# Fitting a minibinder to a SWIM-type domain protein from Thermoprotei

This site on a SWIM-type domain-containing protein from Thermoprotei posed a familiar chemical problem: greasy helical surfaces lay among charged side chains. Covering nonpolar surface is usually rewarding, but burying a charge without a partner is costly. All structures and outcomes here were computed, and none was measured in an experiment.

Target sequence: MKRPKWLDEGEVRRARREAWKIVKESLRGERTDSLAAAIIELYRDVPRRSWIVRAVTRLLLGTVDRVTRRTWRVYGVPALGDWYAWYVVSLEGGKYVCSCFSTRWGHVRRKRICTHIAAVILRRRQRLIEEYLSSEPSTP

Starting 64-residue binder: QLSKTSIDDIYDKILDKLAKKYADRQAKKAKESGGSGSMSKEEYEKLKKETKQRLKDILSGKVD

A model of the two together, with the target as the first chain:
């Protein structure tokens, strides 16, 4: 049985380095794909580069697993400070909720969310854009 | 550290490029369908504008 990438410290370090590159290129306009668009939109809400890098690291490690259309499992990464093996993120009435300490971190800070939620937002927005861009246009 | 104005300009640049890529692909498809279906400049610019707006709607969560 293979160990998950997110439990291997070497894999986490490589993913974090790549995440820094991706975020840097996006913030400079040097990267113009769907992920870059999602990163920029999130940065406009939460202008914290290292925080966004942490969310992208979670994406690169493959920790975001969609359970239903509105529910995701985000596997915990000990090297990023996670205590639980996984977290549940759900979209309820237009708001993202996480099973972690979201009340401690999210409710105390306006517009702030945990990086588990951030990773879900990035993956969802990326997929929605990619689905739209691969579709045929409706009649003008 | 980026200003709000600078990040908004980068945001627009990224969306313009994505919308252009989509519109270019549709124009190529229209041309390949027999020449009589080619896309006018006006139609091309309208498609880019509409695509950019839809990308903004997706990213802002209006369809969440």
């Amino acid at each position: 049985m293979k160990r998950p990438k997110w439990l291997d410290e070497g894999e986490v370090r490589r993913a974090r380095r790549e995440a820094w590159k991706i975020v840097k290129e996006s913030l400079r306009g040097e990267r113009t794909d769907s992920l870059a668009a999602a990163i920029i939109e999130l940065y406009r809400d939460v202008p914290r580069r290292s925080w966004i890098v942490r969310a992208v690291t979670r994406l690169l490690l493959g920790t975001v697993d969609r359970v239903t259309r509105r529910t995701w499992r985000v596997y915990g990464v000990p090297a990023l400070g996670d205590w639980y093996a996984w977290y549940v993120v759900s979209l309820e009435g237009g708001k993202y909720v996480c099973s972690c300490f979201s009340t401690r971190w999210g409710h105390v800070r306006r517009k702030r969310i945990c990086t588990h939620i951030a990773a879900v937002i990035l993956r969802r927005r990326q997929r929605l854009i990619e689905e739209y861009l691969s579709s045929e246009p409706s009649t003008p | 550290q980026l200003s709000k104005t600078s990040i908004d300009d980068i945001y627009d640049k990224i969306l313009d490029k994505l919308a252009k890529k989509y519109a270019d692909r549709q124009a190529k498809k229209a041309k390949e369908s027999g020449g009589s279906g080619s896309m006018s400049k006006e139609e091309y610019e309208k498609l880019k504008k509409e695509t950019k707006q839809r990308l903004k709607d997706i990213l802002s969560g209006k369809v969440d």

The binder's first helix ran from the target's Ile40 and Arg44 past Thr32 to Leu133 and Pro137. Its second lay against the target's Leu128, Ile129 and Tyr132. Every change below was made in the binder, and each mutant was compared with the baseline, the best design up to that point.

## Mutant 1

Introduced together, tyrosine 22 to valine, arginine 25 to tyrosine and aspartate 64 to tryptophan gave a predicted affinity that was severely compromised. The binder's Tyr22 and Arg25 had hydrogen-bonded to the target's backbone at Ser135 and Leu133, and neither replacement did. At the binder's tail, Trp64 rested on the target's Leu91 but gave up a salt bridge to Arg124. The new packing apparently could not repay the lost polar contacts.

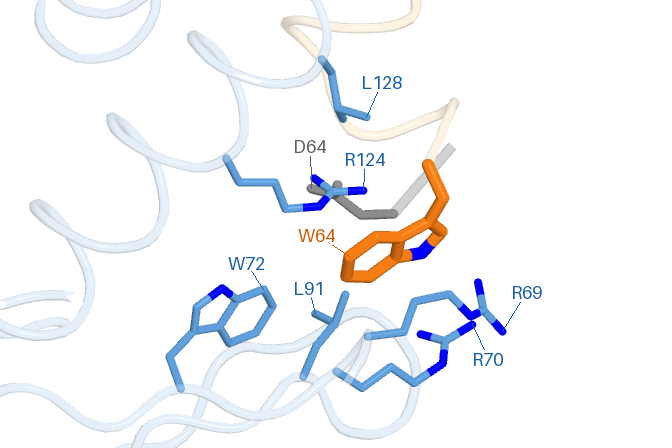
Aspartate 64 to tryptophan near the target's Leu91 and Arg124, with the old binder laid onto the new pose (old side chain gray, new orange, target blue). Dashes in these pictures mark polar contacts in a single prediction; the discussion ignores those that don't recur across predictions.

## Mutant 2

Applied to the baseline, isoleucine 14 to proline, arginine 25 to glutamate, threonine 51 to glutamate and leucine 59 to alanine strongly disfavored predicted binding. No reliable pose emerged. The binder's Ile14 had nestled among the target's Thr32, Ala36, Ala37 and Ile40. Proline disrupts helices, making it a natural suspect, though the other changes could have contributed.

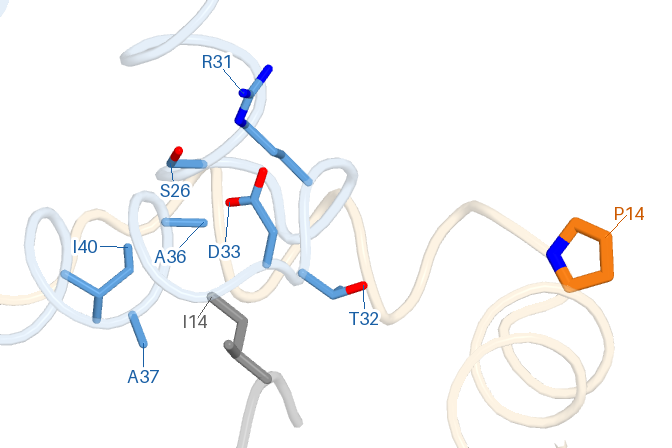
Isoleucine 14 to proline near the target's Thr32, Ala36 and Ile40, with the mutant laid onto the earlier pose.

## Mutant 3

What isoleucine 10 to leucine, leucine 18 to valine and isoleucine 58 to valine did to modelled binding was reduce it sharply. The binder's Leu10 traded the target's Arg28 for Leu27. Val18 no longer reached the target's Asp33, and Val58 kept Leu128 but lost Ile129 and Tyr132. These conservative-looking changes probably left the interface underpacked.

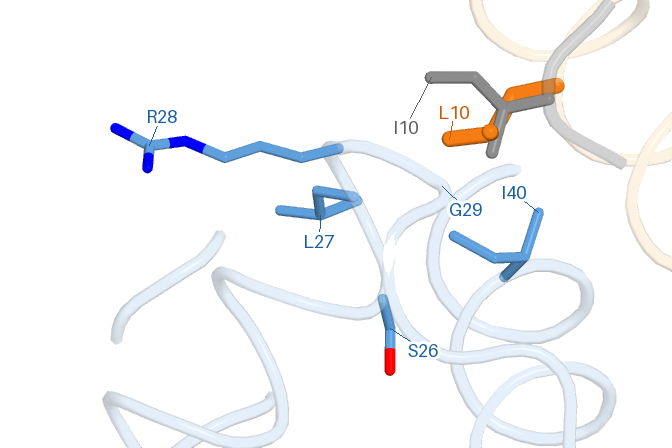
Isoleucine 10 to leucine near the target's Leu27, Arg28 and Ile40.

## Mutant 4

Against the target, the mutant with isoleucine 7 to alanine, arginine 54 to leucine and leucine 59 to methionine was predicted to perform far worse than the baseline. The binder's Leu54 and Met59 kept their predecessors' partners. Ala7, however, fell short of the target's Arg44, and the binder's Tyr11 lost its hydrogen bond to Glu41, suggesting a loosened start to the first helix.

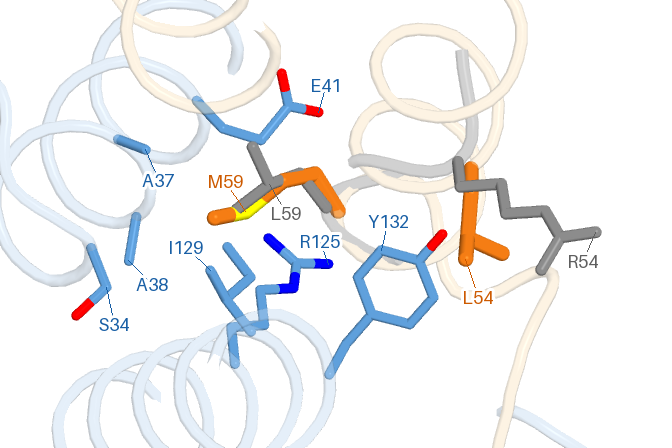
Leucine 59 to methionine and arginine 54 to leucine near the target's Ala37, Ile129 and Tyr132.

## Mutant 5

With isoleucine 7 to valine, tyrosine 11 to glycine, leucine 18 to tyrosine and arginine 54 to tryptophan, expected affinity fell steeply. The binder's Tyr18 gained a hydrogen bond to the target's Ser34 backbone, and Trp54 stayed on Tyr132. But Val7 missed the target's Arg44, while Gly11 abandoned Glu41 and Arg44 and only grazed Ile40. Glycine may also have destabilized the helix.

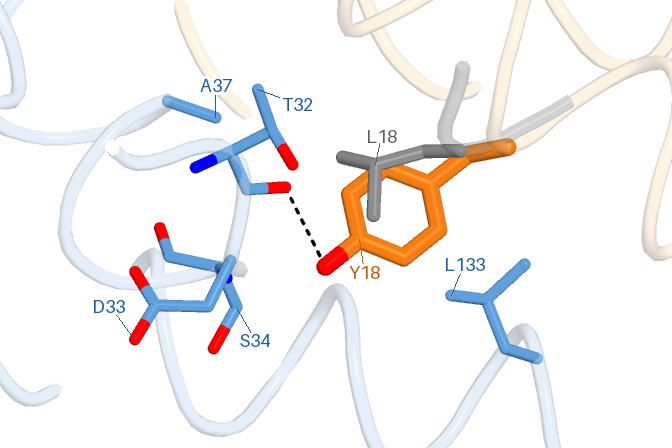
Leucine 18 to tyrosine near the target's Asp33, Ser34 and Leu133.

## Mutant 6

Lysine 13 to leucine, arginine 54 to tyrosine and leucine 59 to tyrosine left predicted affinity badly compromised. The binder's Leu13 lost only a glancing touch on the target's Gly29, Tyr54 still met Tyr132, and Tyr59 added a hydrogen bond to the Ser34 backbone. The contacts did not explain the drop well, though the binder's Leu55 parted from the target's Leu133, perhaps through crowding by the ring at 59.

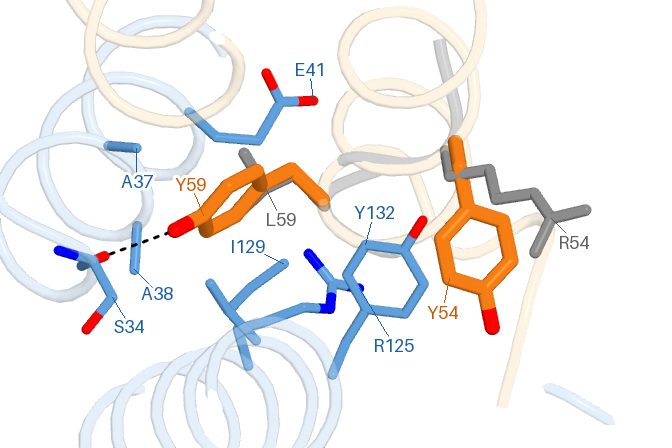
Leucine 59 to tyrosine and arginine 54 to tyrosine near the target's Ser34, Ala37 and Tyr132.

## Mutant 7

Applied to the baseline, leucine 15 to proline, lysine 29 to aspartate, arginine 54 to threonine and leucine 55 to methionine disfavored modelled binding. The binder's Lys29 had paired with the target's Glu136, whereas Asp29 put like charges together. That repulsion and a proline within the first helix plausibly outweighed the extra reach of Met55 to the target's Tyr132, which Thr54 also still touched.

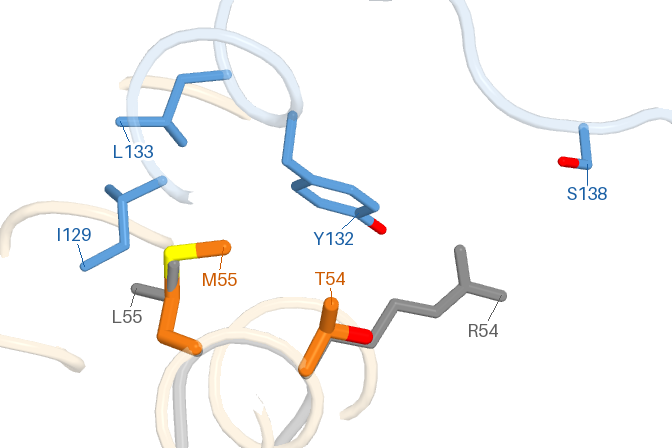
Leucine 55 to methionine and arginine 54 to threonine near the target's Ile129, Tyr132 and Leu133.

## Mutant 8

The predicted effect of serine 38 to glycine, glutamate 50 to lysine and arginine 54 to glutamate was to improve binding, and this mutant became the baseline. The contacts offered little explanation. Binder positions 38 and 50 had no lasting target partner before or after, Glu54 lay on the target's Tyr132 as arginine had, and Asp64 picked up Leu91. Lys50 and Glu54 sat one helical turn apart, where opposite charges can pair, but the original residues had been oppositely charged too.

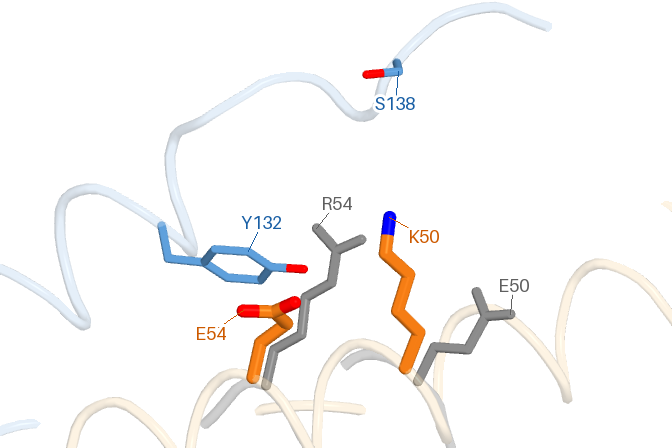
Arginine 54 to glutamate and glutamate 50 to lysine near the target's Tyr132 and Ser138.

## Mutant 9

The mutant with aspartate 8 to glutamine, tyrosine 11 to asparagine and glutamine 26 to asparagine was predicted to perform on par with the baseline, which was retained. The binder's Gln8 replaced a salt bridge to the target's Arg44 with a hydrogen bond, Asn11 touched only Ile40, and Asn26 stayed on Pro137. The ring at 11 thus seemed dispensable, although new packing by the binder's Tyr22 and Leu47 on the target's Pro137 may have compensated.

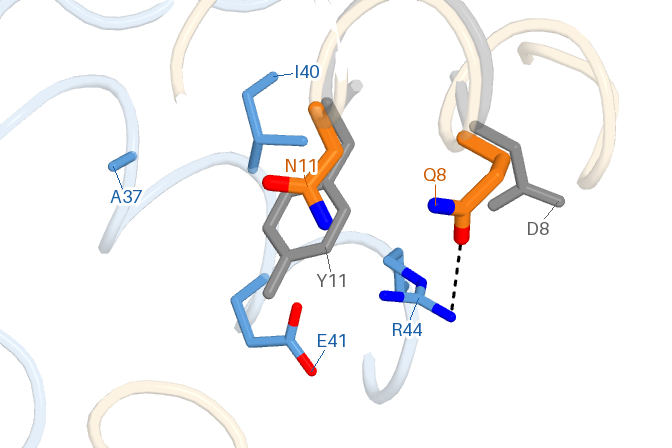
Tyrosine 11 to asparagine and aspartate 8 to glutamine near the target's Ile40, Glu41 and Arg44.

## Mutant 10

With isoleucine 10 to methionine, isoleucine 14 to valine and leucine 55 to methionine, expected affinity stayed put, and so did the baseline. The binder's Met10 shifted from the target's Ile40 toward Gly29, Val14 exchanged Ala36 for Ile40, and Met55 kept Ile129 and Leu133. These positions appeared to tolerate some nonpolar reshuffling.

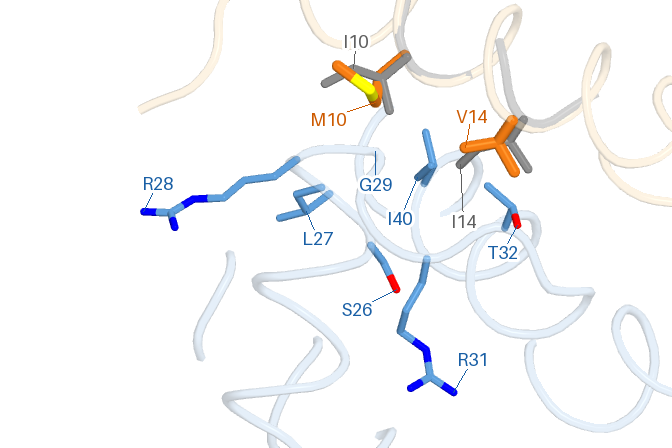
Isoleucine 14 to valine and isoleucine 10 to methionine near the target's Arg28, Thr32 and Ile40.

## Mutant 11

Introduced together, isoleucine 10 to tyrosine, leucine 18 to asparagine, isoleucine 58 to tyrosine and serine 60 to glutamate greatly compromised predicted affinity. The binder's Glu60 formed a salt bridge with the target's Arg44, and Asn18 hydrogen-bonded to the Thr32 backbone. Yet Tyr10 left the target's Ile40, Tyr58 left Ile129, and the tail lost its Arg124 salt bridge. The added polar bonds probably could not replace snug aliphatic packing.

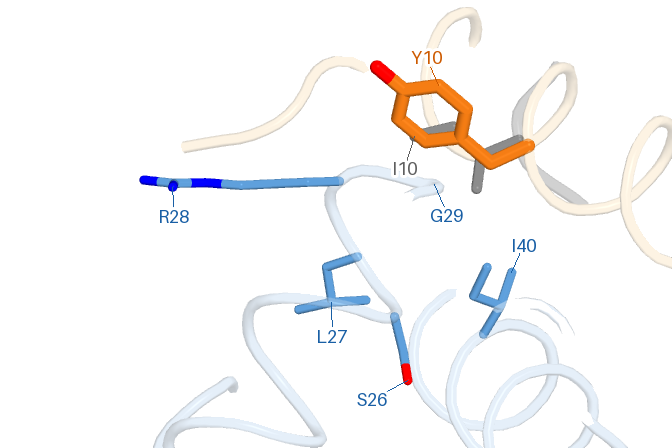
Isoleucine 10 to tyrosine near the target's Leu27, Arg28 and Gly29.

## Mutant 12

Applied to the baseline, isoleucine 7 to tyrosine, isoleucine 14 to leucine and leucine 55 to arginine heavily disfavored computed binding. The complex could not be modelled with confidence. The binder's Leu55 had covered the target's Ile129 and Leu133, a poor home for a charge, though the altered shapes at 7 and 14 may also have mattered.

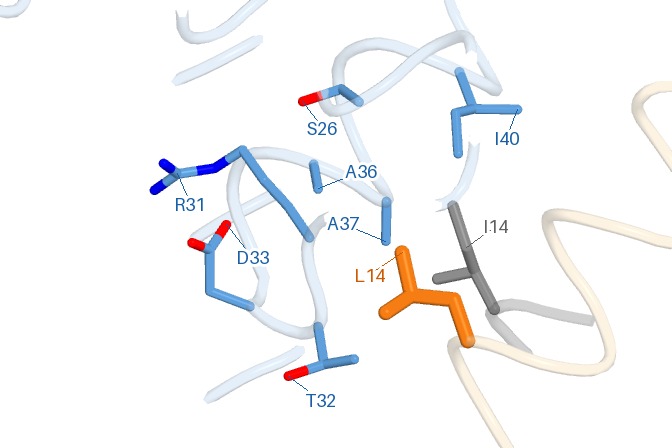
Isoleucine 14 to leucine near the target's Thr32, Ala36 and Ala37.

## Mutant 13

What leucine 18 to glutamate, glutamine 26 to arginine and glutamate 54 to tyrosine did to predicted binding was weaken it greatly. The binder's Arg26 and Tyr54 kept the target's Pro137 and Tyr132, respectively. Glu18 lost contact with the target's Asp33, plausibly through repulsion, and left a carboxylate against Leu133. The binder's Tyr22 also lost its hydrogen bond to the target's backbone.

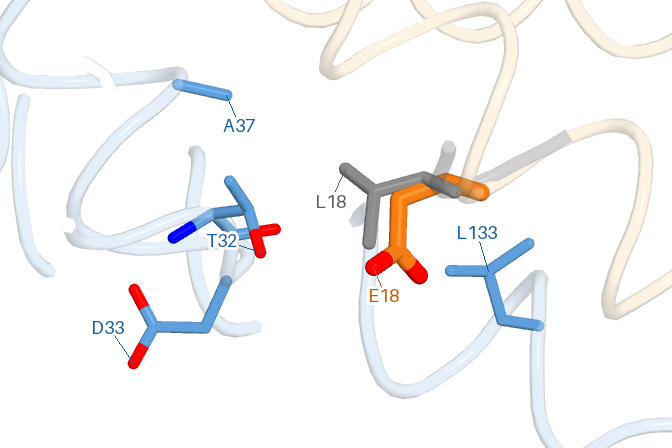
Leucine 18 to glutamate near the target's Asp33 and Leu133.

## Mutant 14

The mutant with tyrosine 11 to phenylalanine, lysine 13 to glutamate, tyrosine 22 to phenylalanine and leucine 59 to glutamine was predicted to fare far worse than the baseline. Without hydroxyls, the binder's Phe11 and Phe22 kept their packing but lost hydrogen bonds to the target's Glu41 and Ser135 backbone. Glu13 had no regular partner. Gln59 bonded to the target's Ala37 backbone but lost Ala38, Ile129 and Arg125. Since mutant 9 had tolerated losing the Glu41 bond, positions 22 and 59 looked more suspect.

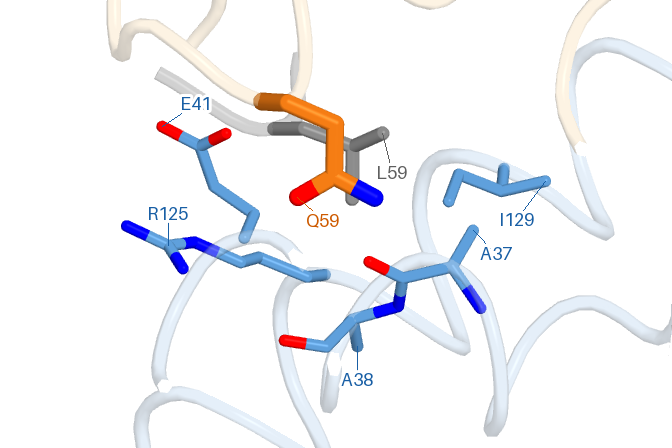
Leucine 59 to glutamine near the target's Ala37, Glu41 and Ile129.

## Mutant 15

With isoleucine 7 to threonine, tyrosine 11 to asparagine and isoleucine 58 to asparagine, expected affinity dropped a long way. The binder's Asn11 had been tolerated in mutant 9, which pointed toward the other changes. Thr7 lost the target's Ile40 and Tyr43, and Asn58 lost Ile129, so small polar groups seemed poor substitutes for these isoleucines.

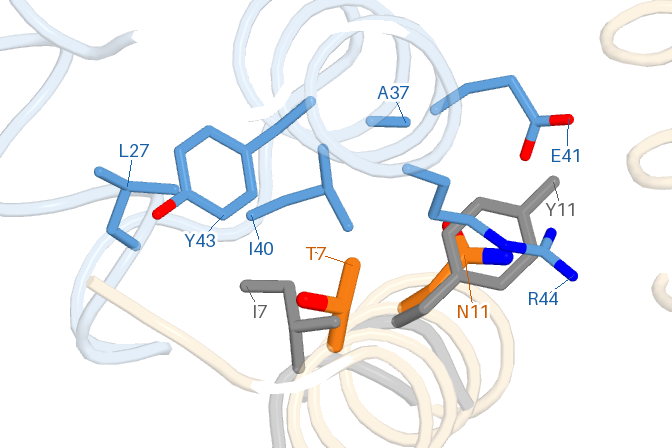
Tyrosine 11 to asparagine and isoleucine 7 to threonine near the target's Ile40, Tyr43 and Arg44.

## Mutant 16

Introduced together, tyrosine 11 to threonine, glutamine 26 to tryptophan, leucine 55 to isoleucine and leucine 59 to alanine improved predicted affinity, and this mutant became the baseline. The binder's Thr11 exchanged the ring's contacts for a hydrogen bond to the target's Arg44. Trp26 spread over the target's Glu136 as well as Pro137, though the Lys29 salt bridge to Glu136 vanished. Ile55 kept the target's Ile129 and Leu133.

The binder's Ala59 lost the target's Ala38 and Ile129 but retained Ala37, Glu41 and its backbone bond to Arg125. Smaller residues at 11 and 59 may have let the helices settle better, but no change was tested alone. Ala59 had also appeared in mutant 2, so its companions evidently mattered.

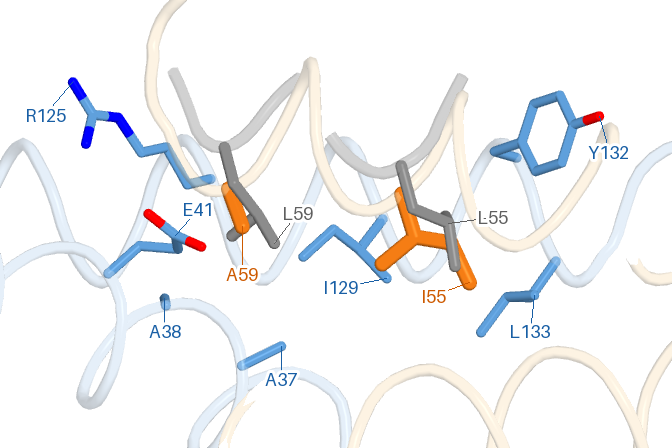
Leucine 59 to alanine and leucine 55 to isoleucine near the target's Ala37, Glu41, Ile129 and Leu133.

## Mutant 17

Applied to the baseline, leucine 18 to methionine, lysine 50 to phenylalanine and aspartate 64 to glutamate were predicted to be binding-neutral, so they were not kept. The binder's Met18 held the target's Thr32 and Asp33 and added Ser34, while Phe50 merely brushed Tyr132. Glu64 traded the target's Tyr96, Arg124 and Arg125 for a salt bridge with Arg70, suggesting that an acidic tail had alternative partners.

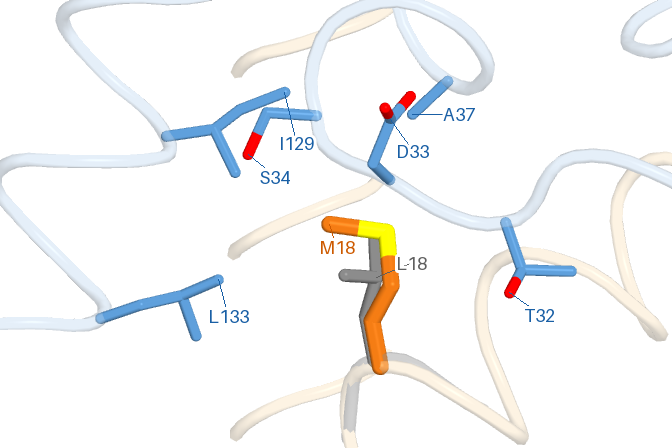
Leucine 18 to methionine near the target's Thr32, Asp33 and Ser34.

## What this target wants from a binder

The best design was mutant 16, which also carried the changes from mutant 8. It was predicted to bind far better than the start, with a confidently modelled interface.

Final binder: QLSKTSIDDITDKILDKLAKKYADRWAKKAKESGGSGGMSKEEYEKLKKKTKQEIKDIASGKVD

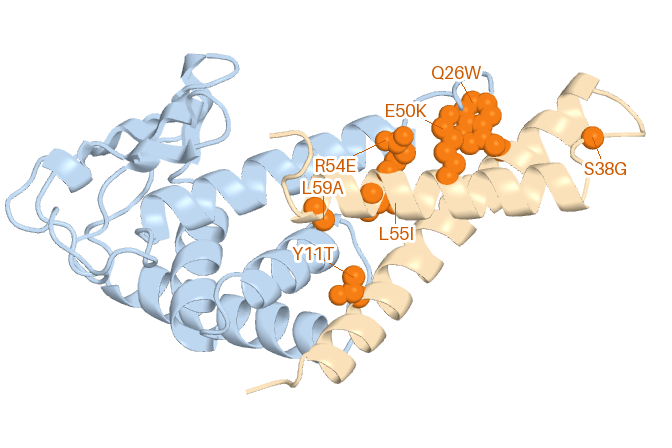
The final complex, with the target pale blue, the binder pale orange and side chains that differ from the start as orange spheres.

Because changes came in groups, the preferences at each position are inferences. The predictions favored an aliphatic core in the binder: Ile7 against the target's Ile40, Tyr43 and Arg44; isoleucine or valine at 14 near Thr32 and Ala37; leucine or methionine at 18 by Asp33; and Ile55 and Ile58 over Ile129 and its neighbors. Every mutant that replaced Ile7 or Ile58 fared far worse.

Around that core, they favored the binder's Tyr22 and Arg25 bonding to the target's backbone, and acids at 8 and 64 facing its arginines. The best combination also had small residues at 11 and 59, tryptophan at 26 over the target's Pro137, and glutamate at 54.

The predictions disfavored prolines in the first helix, charged or small polar groups in the core, shortening the side chain at 18, and acids beside the target's Asp33 or Glu136. Extra hydrogen bonds did not rescue mutants whose core packing had slipped.